Substitutions in an antibody Fv that targets an excisionase family DNA-binding protein

The target is an excisionase family DNA-binding protein from Actinomycetes, and the binder is an antibody Fv with one heavy and one light chain, each numbered sequentially from its first residue.

Target sequence: MSPCDHGDSDPTVALLSVEEAARRLGIGRTVCYRLISAGELESVTVGRLRRVPADAIPEYVSRLRASSRPLVQSAA

Starting binder, the first reference: VH: QVQLQQSGPGLVKPSQTLSLTCAISGDSSISDDYFYNWIRQSPSRGLEWLGRILSIDPEVNDYALSVKSRITINPDTSKNQFSLQLNSVTPEDTAVYYCARPGNGVGGALAIWGQGTLVTVSS VL: DIQMTQSPSSLSASVGDRVTITCRASQTRKKRLAWYQQKPGKAPKLLIYAASSLQSGVPSRFSGSGSGTDFTLTISSLQPEDFATYYCQQLGLEITFGQGTKVEIK

Structure prediction before any mutation:
Amino acid sequence: MSPCDHGDSDPTVALLSVEEAARRLGIGRTVCYRLISAGELESVTVGRLRRVPADAIPEYVSRLRASSRPLVQSAA
Amino acid sequence: QVQLQQSGPGLVKPSQTLSLTCAISGDSSISDDYFYNWIRQSPSRGLEWLGRILSIDPEVNDYALSVKSRITINPDTSKNQFSLQLNSVTPEDTAVYYCARPGNGVGGALAIWGQGTLVTVSS
Amino acid sequence: DIQMTQSPSSLSASVGDRVTITCRASQTRKKRLAWYQQKPGKAPKLLIYAASSLQSGVPSRFSGSGSGTDFTLTISSLQPEDFATYYCQQLGLEITFGQGTKVEIK
Repeated sequence: MSPCDHGDSDPTVALLSVEEAARRLGIGRTVCYRLISAGELESVTVGRLRRVPADAIPEYVSRLRASSRPLVQSAA
Repeated sequence: QVQLQQSGPGLVKPSQTLSLTCAISGDSSISDDYFYNWIRQSPSRGLEWLGRILSIDPEVNDYALSVKSRITINPDTSKNQFSLQLNSVTPEDTAVYYCARPGNGVGGALAIWGQGTLVTVSS
Repeated sequence: DIQMTQSPSSLSASVGDRVTITCRASQTRKKRLAWYQQKPGKAPKLLIYAASSLQSGVPSRFSGSGSGTDFTLTISSLQPEDFATYYCQQLGLEITFGQGTKVEIK
């Protein structure tokens, strides 16, 4: 049994673009990069490109729910 | 393999602008998805982060509050470089200046450093 | 805004000693902390990332531990080449280093 092979919007895709990760979180690209730079959202680099593991999305949301939602802009 | 090679003058007069360049070579580009940093070090203040840039999204560029009013960091895509400009320097800006980039997969920790440039601010 | 306080500021130890350096953050960092070694005239060298992960090429006598606000770098058996200054660093929107710990070997 194989999952469907689709692009970044497919929930079975292992690595998302930063743009797709931002879209799934309902935030802007710049805010997503701020989460990444602050270490709040996991990312990896593949060559010169940055990717967000798909499971980093629910992991981040779970942490946000547990902490009563401190938002990324509080670190600016 | 990634290398950062710094260049720039080692002596700057007070009130002038300190200008340094960091050239990127190997499997890395200023246009890649890494944050490129400037850090300085003096005996009295130790290691002090000055700022970082991401050339593909300049809105996430950040500068240390202590220098934010005087600092500019710019990419130069054509030369695969990035620069530091620090305006209105005083002798307290005398330090060894480093450029640095995170390593791959090390959580943003700075694995790759330039060789360092001593800049003396003196008349 | 996040202050990093290292302890001690300096120490002297013999070859073979176990050396422990601590770093305290003014706010929780979870595991967003790195350790660096610096020898005179050289750039800092990354030793530990994510509080406890060993950087490639770093000898296994170096280890890191901790999460939250209190972090520790341990050298299990000090070697002559470990004479250096050690810095912790927190990772956030502003990057802050500890003031350093100088390790002297006799």

Every structure described here, and every reported gain, loss or neutral effect, is a computational estimate, not a measurement.

Could light Leu93 to Phe boost the binder's hold on the target? Leu93 sits in CDR-L3, where its side chain rests against the target's Ala38.

Yes, it is predicted to boost binding. Phe93 still covers Ala38 and now also lies against the target's Arg34. A plausible reason is that the larger aromatic side chain covers more of the target's surface than leucine does. Phe93 is carried forward in the reference.

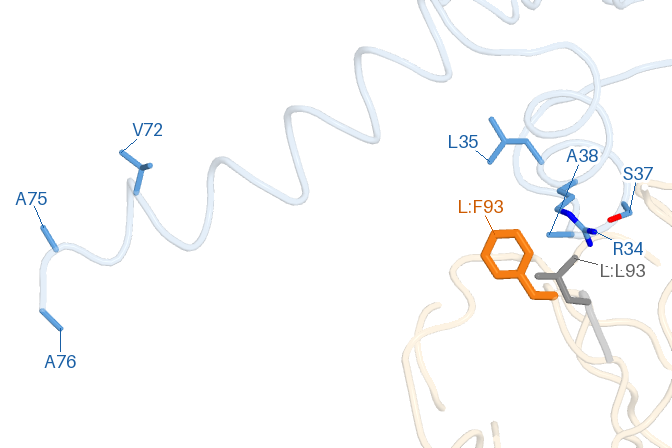
Light Leu93 to Phe, with the old side chain in gray, the new one in orange and target residues, including Arg34 and Ala38, in blue. Dashes in these pictures mark polar contacts in a single prediction; the text counts only contacts that most of the models share.

Would it be possible to say how binding shifts, if at all, with the heavy Glu59 to Thr variant? Glu59, in CDR-H2, hydrogen-bonds to the target's Thr30, and its backbone hydrogen-bonds to the target's Arg34.

It isn't predicted to shift noticeably. Thr59 keeps both hydrogen bonds, and heavy Arg52 gains one to the target's Ser37. Threonine is polar too, which probably lets it stand in for glutamate here. The reference keeps Glu59.

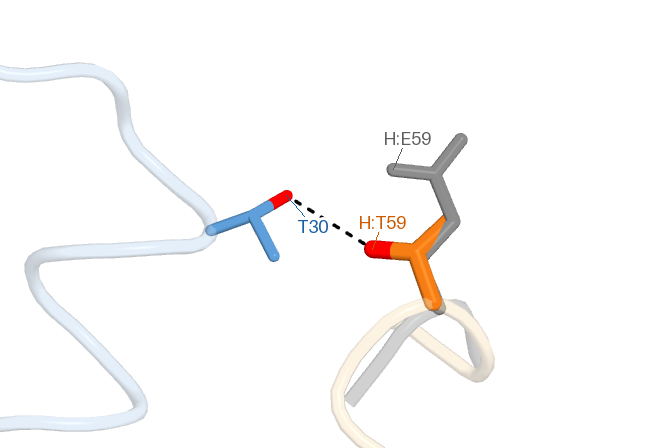
Heavy Glu59 to Thr, shown with the target's Thr30.

Would heavy Glu59 to Asp, together with heavy Gly107 to Lys, make the binder better? Glu59 has the same two hydrogen-bonding partners as before, Thr30 and Arg34. Gly107, in CDR-H3, only grazes the target's Gly39.

Probably not; it looks worse. Neither Asp59 nor Lys107 holds a lasting contact with the target, although heavy Asp62 picks up a salt bridge with the target's Arg34. Losing the hydrogen bonds at position 59 may well contribute, but the two substitutions were made together, so their shares can't be separated. Neither is kept.

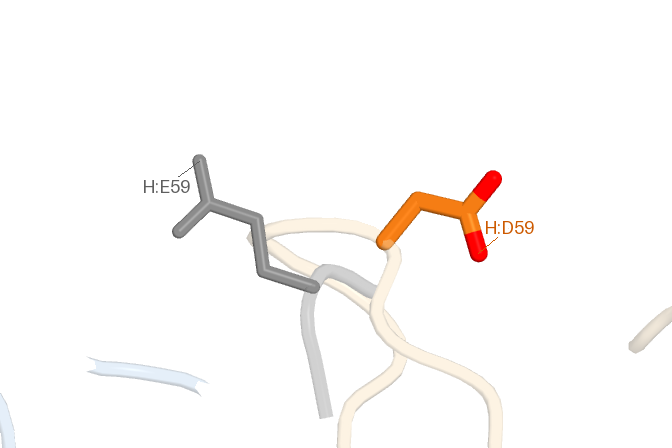
Heavy Glu59 to Asp, with the old binder laid onto the new pose; no target residue is close enough to be drawn.

Could light Leu91 to Tyr, combined with light Gly92 to Glu, strengthen binding? Both residues are in CDR-L3 and make only slight contact: Leu91 with the target's Ala38, Gly92 with the target's Ser37 and Ala38.

No, the pair is predicted to weaken binding. Tyr91 still makes only light contact, now with Ser37 and Ala38, while Glu92 lies close to the target's Glu40. Repulsion between these two negative charges is a reasonable explanation, even though light Lys30 gains a salt bridge with Glu40. The pair doesn't show how much Tyr91 matters. The reference is unchanged.

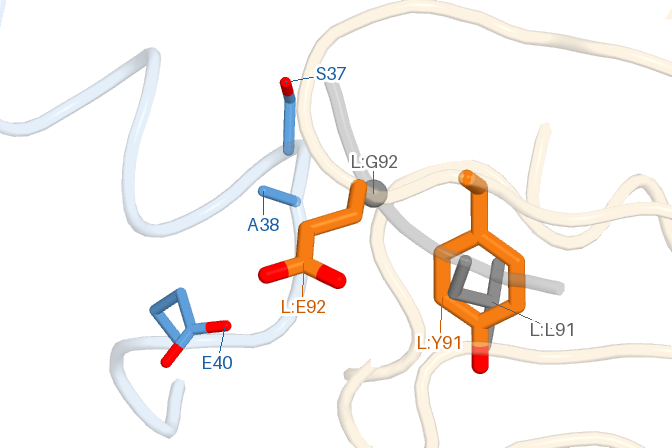
Light Leu91 to Tyr and Gly92 to Glu, shown with the target's Ser37, Ala38 and Glu40.

How might binding shift, if at all, with the light Phe93 to Arg variant? Phe93 lies against the target's Arg34 and Ala38.

It is expected to stay about level. Arg93 loses the contact with Arg34 and only skims Ala38, so the local contacts alone would suggest a loss. Heavy Arg52 now packs against the target's Ser37, which may compensate. Phe93 remains in the reference.

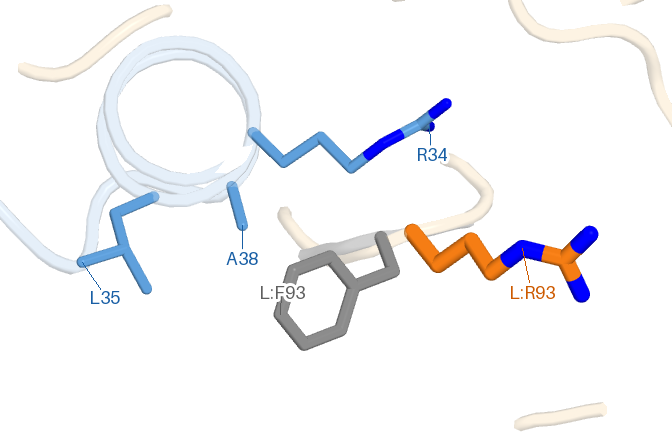
Light Phe93 to Arg, shown with the target's Arg34, Leu35 and Ala38.

Would heavy Gly107 to Ser make the binder better? As before, Gly107 makes only a slight contact with the target's Gly39.

Probably not; it looks unchanged. Ser107 has no lasting contact of its own, but the contacts around it rearrange. Heavy Tyr34 gains a hydrogen bond to the backbone of the target's Gly47, heavy Arg52 gains one to Ser37, and heavy Asp57 now packs against Thr30. In exchange, heavy Phe35 leaves Tyr33, and heavy Asn104 loses its packing and hydrogen bond at Thr45. These gains and losses may roughly cancel. Gly107 stays.

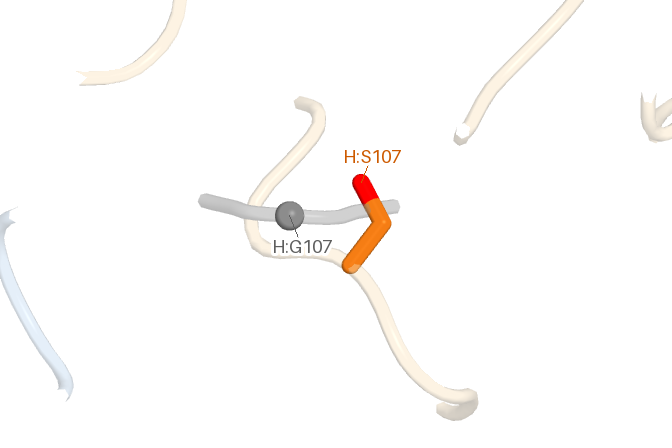
Heavy Gly107 to Ser; no target residue is close enough to be drawn.

Could heavy Val60 to Leu boost binding? Val60, in CDR-H2, packs against the target's Thr30 and Tyr33.

No, binding is predicted to stay level. Leu60 keeps both neighbors and adds Arg34, as a longer nonpolar side chain might. Elsewhere, heavy Phe35 loses its contact with Tyr33, and heavy Glu59 loses its hydrogen bond to Thr30, which may offset the gain. The reference keeps Val60.

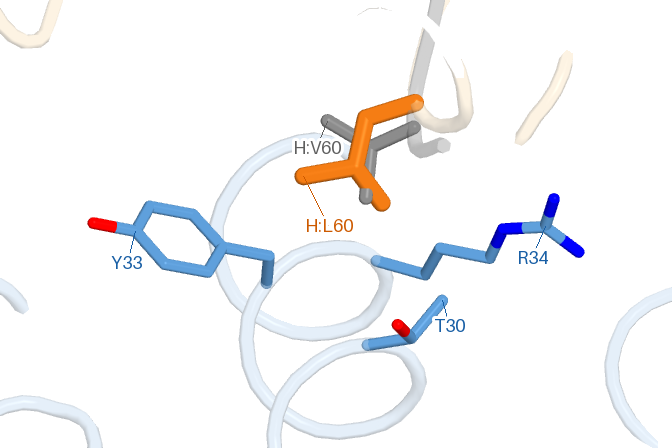
Heavy Val60 to Leu, shown with the target's Thr30, Tyr33 and Arg34.

What happens to binding, if anything, in the variant that joins heavy Asp33 to Asn with light Leu91 to Lys? Asp33, in CDR-H1, is richly connected: it forms a salt bridge with the target's Arg50, a hydrogen bond to Tyr33 and backbone hydrogen bonds with Arg48 and Arg50. Leu91 only brushes Ala38.

It is predicted to shift sharply downward. The model doesn't settle on a dependable bound arrangement, so there are no new contacts to read. Asparagine has no negative charge to pair with Arg50, which probably hurts, but the contribution of Lys91 can't be separated out. Both substitutions are dropped.

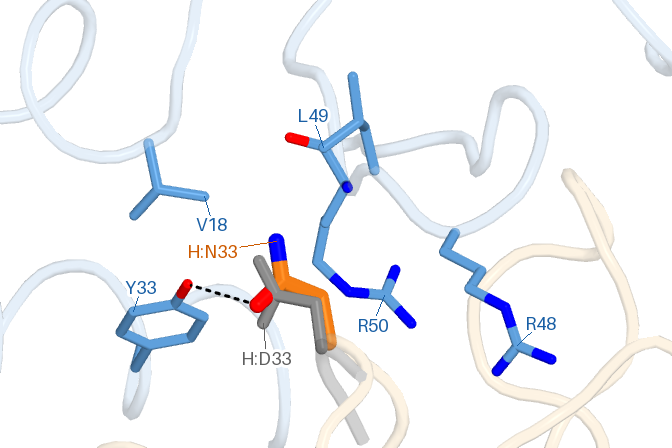
Heavy Asp33 to Asn, shown with target residues including Tyr33, Arg48 and Arg50.

Would heavy Phe35 to Trp make the binder better? Phe35, in CDR-H1, packs against the target's Tyr33 and Ser37.

Probably not; it looks far worse. Again the model gives no trustworthy placement. Tryptophan is also aromatic but bulkier, so the space here may be too tight for it. Phe35 stays in the reference.

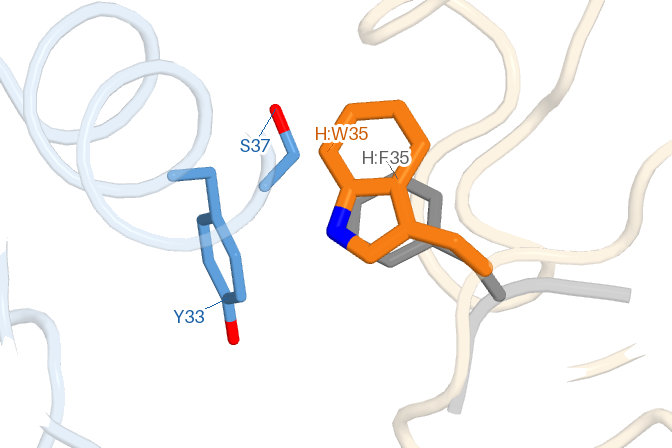
Heavy Phe35 to Trp, shown with the target's Tyr33 and Ser37.

Could heavy Ile56 to Asp improve binding? Ile56, in CDR-H2, makes light contact with the target's Arg29 and Tyr33.

No, it is predicted to weaken binding by a wide margin. No reliable bound arrangement emerges. An acid near Arg29 might have been expected to help, so the contacts don't explain this result. The reference keeps Ile56.

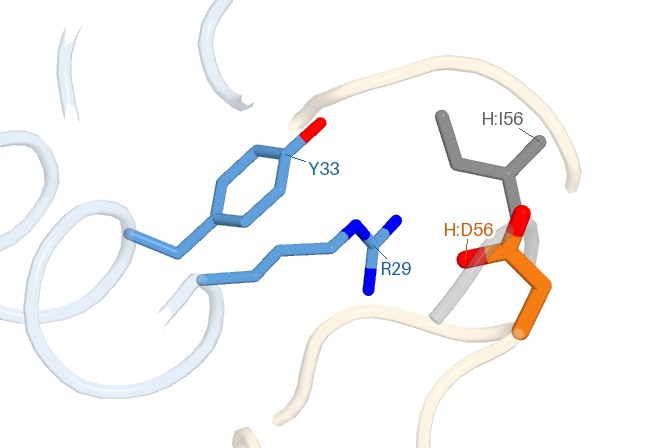
Heavy Ile56 to Asp, shown with the target's Arg29 and Tyr33.

How does binding shift, if at all, when heavy Phe35 to Tyr is paired with light Phe93 to Gln? Phe35 packs against the target's Tyr33 and Ser37, and Phe93 against Arg34 and Ala38.

A large downward shift is predicted, with no pose firm enough to interpret. Tyrosine adds a polar hydroxyl to the ring at position 35, which may suit this spot poorly, but the pair doesn't show which substitution does the damage. Both phenylalanines remain.

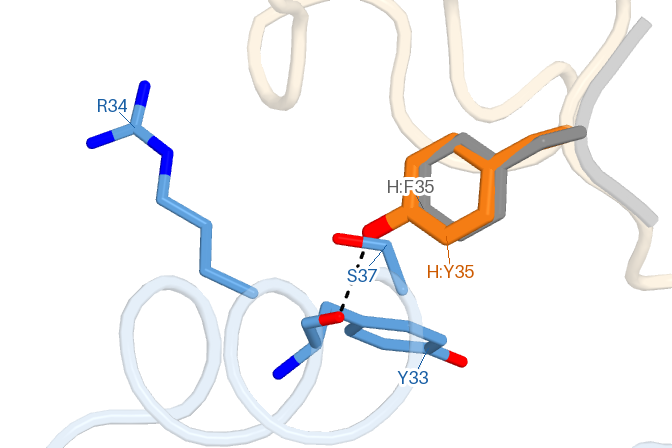
Heavy Phe35 to Tyr, shown with the target's Tyr33, Arg34 and Ser37.

Would heavy Phe35 to Tyr, this time with heavy Val60 to Tyr, make a better binder? Phe35 contacts Tyr33 and Ser37, and Val60 contacts Thr30 and Tyr33, all on the target.

Probably not; it looks far worse, and the predicted placement is too uncertain to describe. Tyr60 is much larger than valine and may crowd its neighbors, but Tyr35 is present too, so neither can be blamed alone. The reference is unchanged.

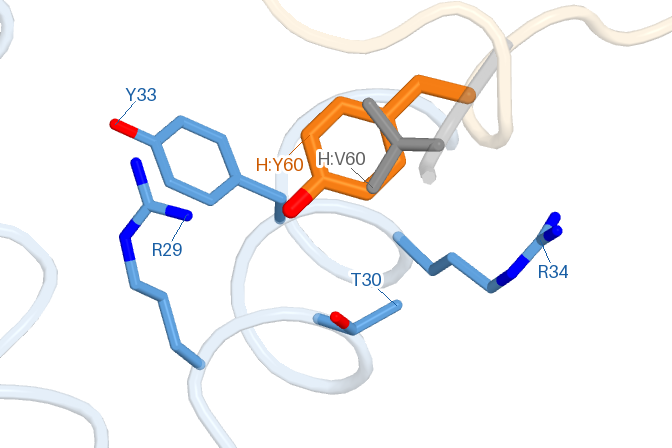
Heavy Val60 to Tyr, shown with the target's Arg29, Thr30, Tyr33 and Arg34.

Could heavy Asp32 to Pro boost binding? Asp32, in CDR-H1, packs against the target's Arg48.

No, it is predicted to weaken binding severely, and the model offers no dependable pose. The substitution removes a negative charge from beside a positively charged arginine, which is a likely part of the cause. Asp32 is retained.

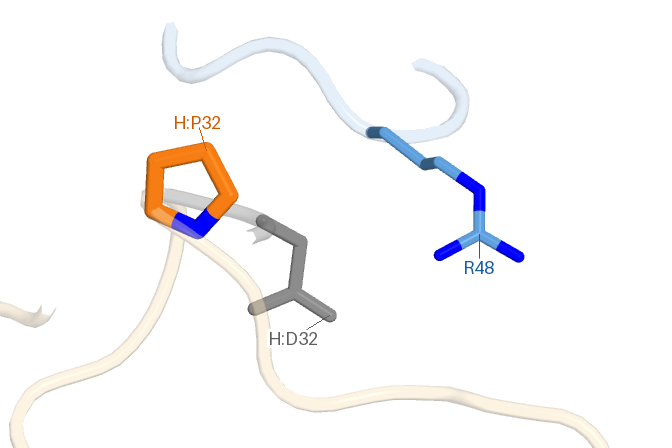
Heavy Asp32 to Pro, shown with the target's Arg48.

How might binding shift with the variant that combines heavy Tyr34 to Asp and heavy Val106 to Gly? Tyr34, in CDR-H1, packs against and hydrogen-bonds to the target's Thr45. Val106, in CDR-H3, has no lasting contact with the target.

It is predicted to shift upward. Asp34 forms a salt bridge with the target's Arg50, and this pairing of opposite charges probably helps. Gly106 still touches nothing steadily. Heavy Phe35 now packs against Arg50, and heavy Arg52 packs against and hydrogen-bonds to Ser37. On the other side, heavy Glu59 loses both hydrogen bonds, and heavy Val60 loses Tyr33. The pair doesn't isolate either substitution, and both enter the reference.

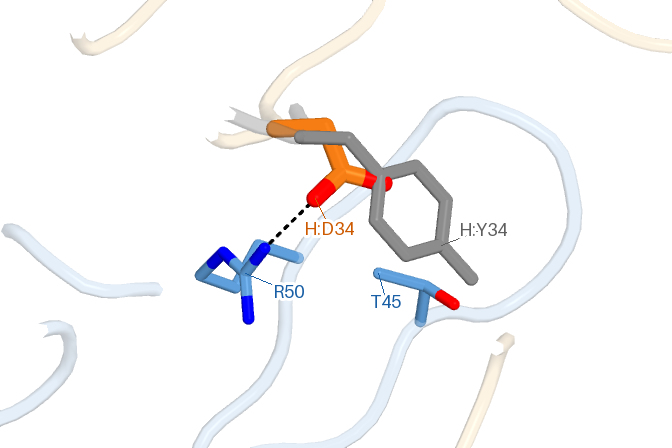
Heavy Tyr34 to Asp, shown with the target's Thr45 and Arg50.

Would heavy Gly108 to Leu make the binder better? Gly108, in CDR-H3, has no lasting contact with the target.

Probably, yes; the predicted binding improves. Leu108 packs against the target's Ile36 and Ser37, so a nonpolar side chain now meets a nonpolar neighbor where glycine offered none. Heavy Asp34 also gains a hydrogen bond to Thr45. Heavy Asp33 gives up its salt bridge with Arg50 but packs against Leu49, and heavy Phe35 loses Tyr33. Leu108 joins the reference.

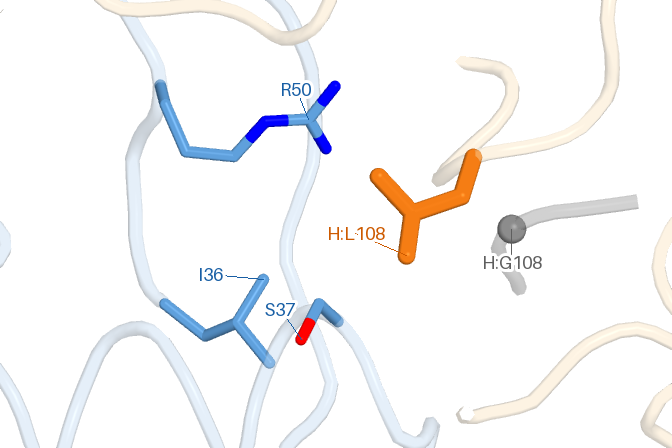
Heavy Gly108 to Leu, shown with the target's Ile36, Ser37 and Arg50.

That was the last variant, so this reference is the best design overall. It carries light Leu93 to Phe and heavy Tyr34 to Asp, Val106 to Gly and Gly108 to Leu. It is predicted to bind far better than the starting binder, though its modelled interface is only moderately certain.

Final binder: VH: QVQLQQSGPGLVKPSQTLSLTCAISGDSSISDDDFYNWIRQSPSRGLEWLGRILSIDPEVNDYALSVKSRITINPDTSKNQFSLQLNSVTPEDTAVYYCARPGNGGGLALAIWGQGTLVTVSS VL: DIQMTQSPSSLSASVGDRVTITCRASQTRKKRLAWYQQKPGKAPKLLIYAASSLQSGVPSRFSGSGSGTDFTLTISSLQPEDFATYYCQQLGFEITFGQGTKVEIK

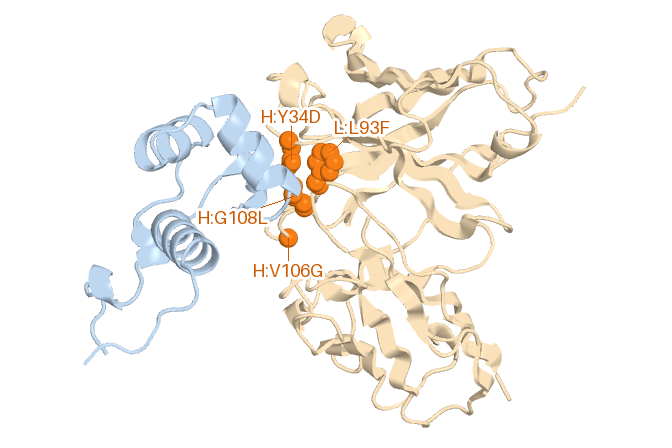
The whole final complex, with the target in pale blue, the binder in pale orange and the side chains that differ from the start as orange spheres.

What does this target want from a binder? The predictions favor negative charge in CDR-H1, facing the target's Arg48 and Arg50. Aspartate at heavy 32 and 33 looks worth keeping, though the evidence at 33 comes from a paired variant. Aspartate at heavy 34 also looks favorable, again with a second substitution present. Heavy 35 favors phenylalanine: tryptophan fares far worse, as do both pairs containing tyrosine.

In CDR-H2, heavy Asp57 pairs with the target's Arg29 but was never varied. Heavy 56 favors isoleucine over aspartate. Heavy 60 accepts valine or leucine, while tyrosine is doubtful. Heavy 59 tolerates threonine, while aspartate is suspect.

In CDR-H3, heavy 108 favors a nonpolar side chain such as leucine, against Ile36. Heavy 107 gains nothing from serine, and lysine there was seen only in a losing pair.

On the light chain, Arg32 forms a salt bridge with the target's Glu40, so added negative charge nearby, as at light 92, is best avoided. Light 93 favors phenylalanine over leucine, yet arginine does about as well, so the aromatic ring isn't clearly essential.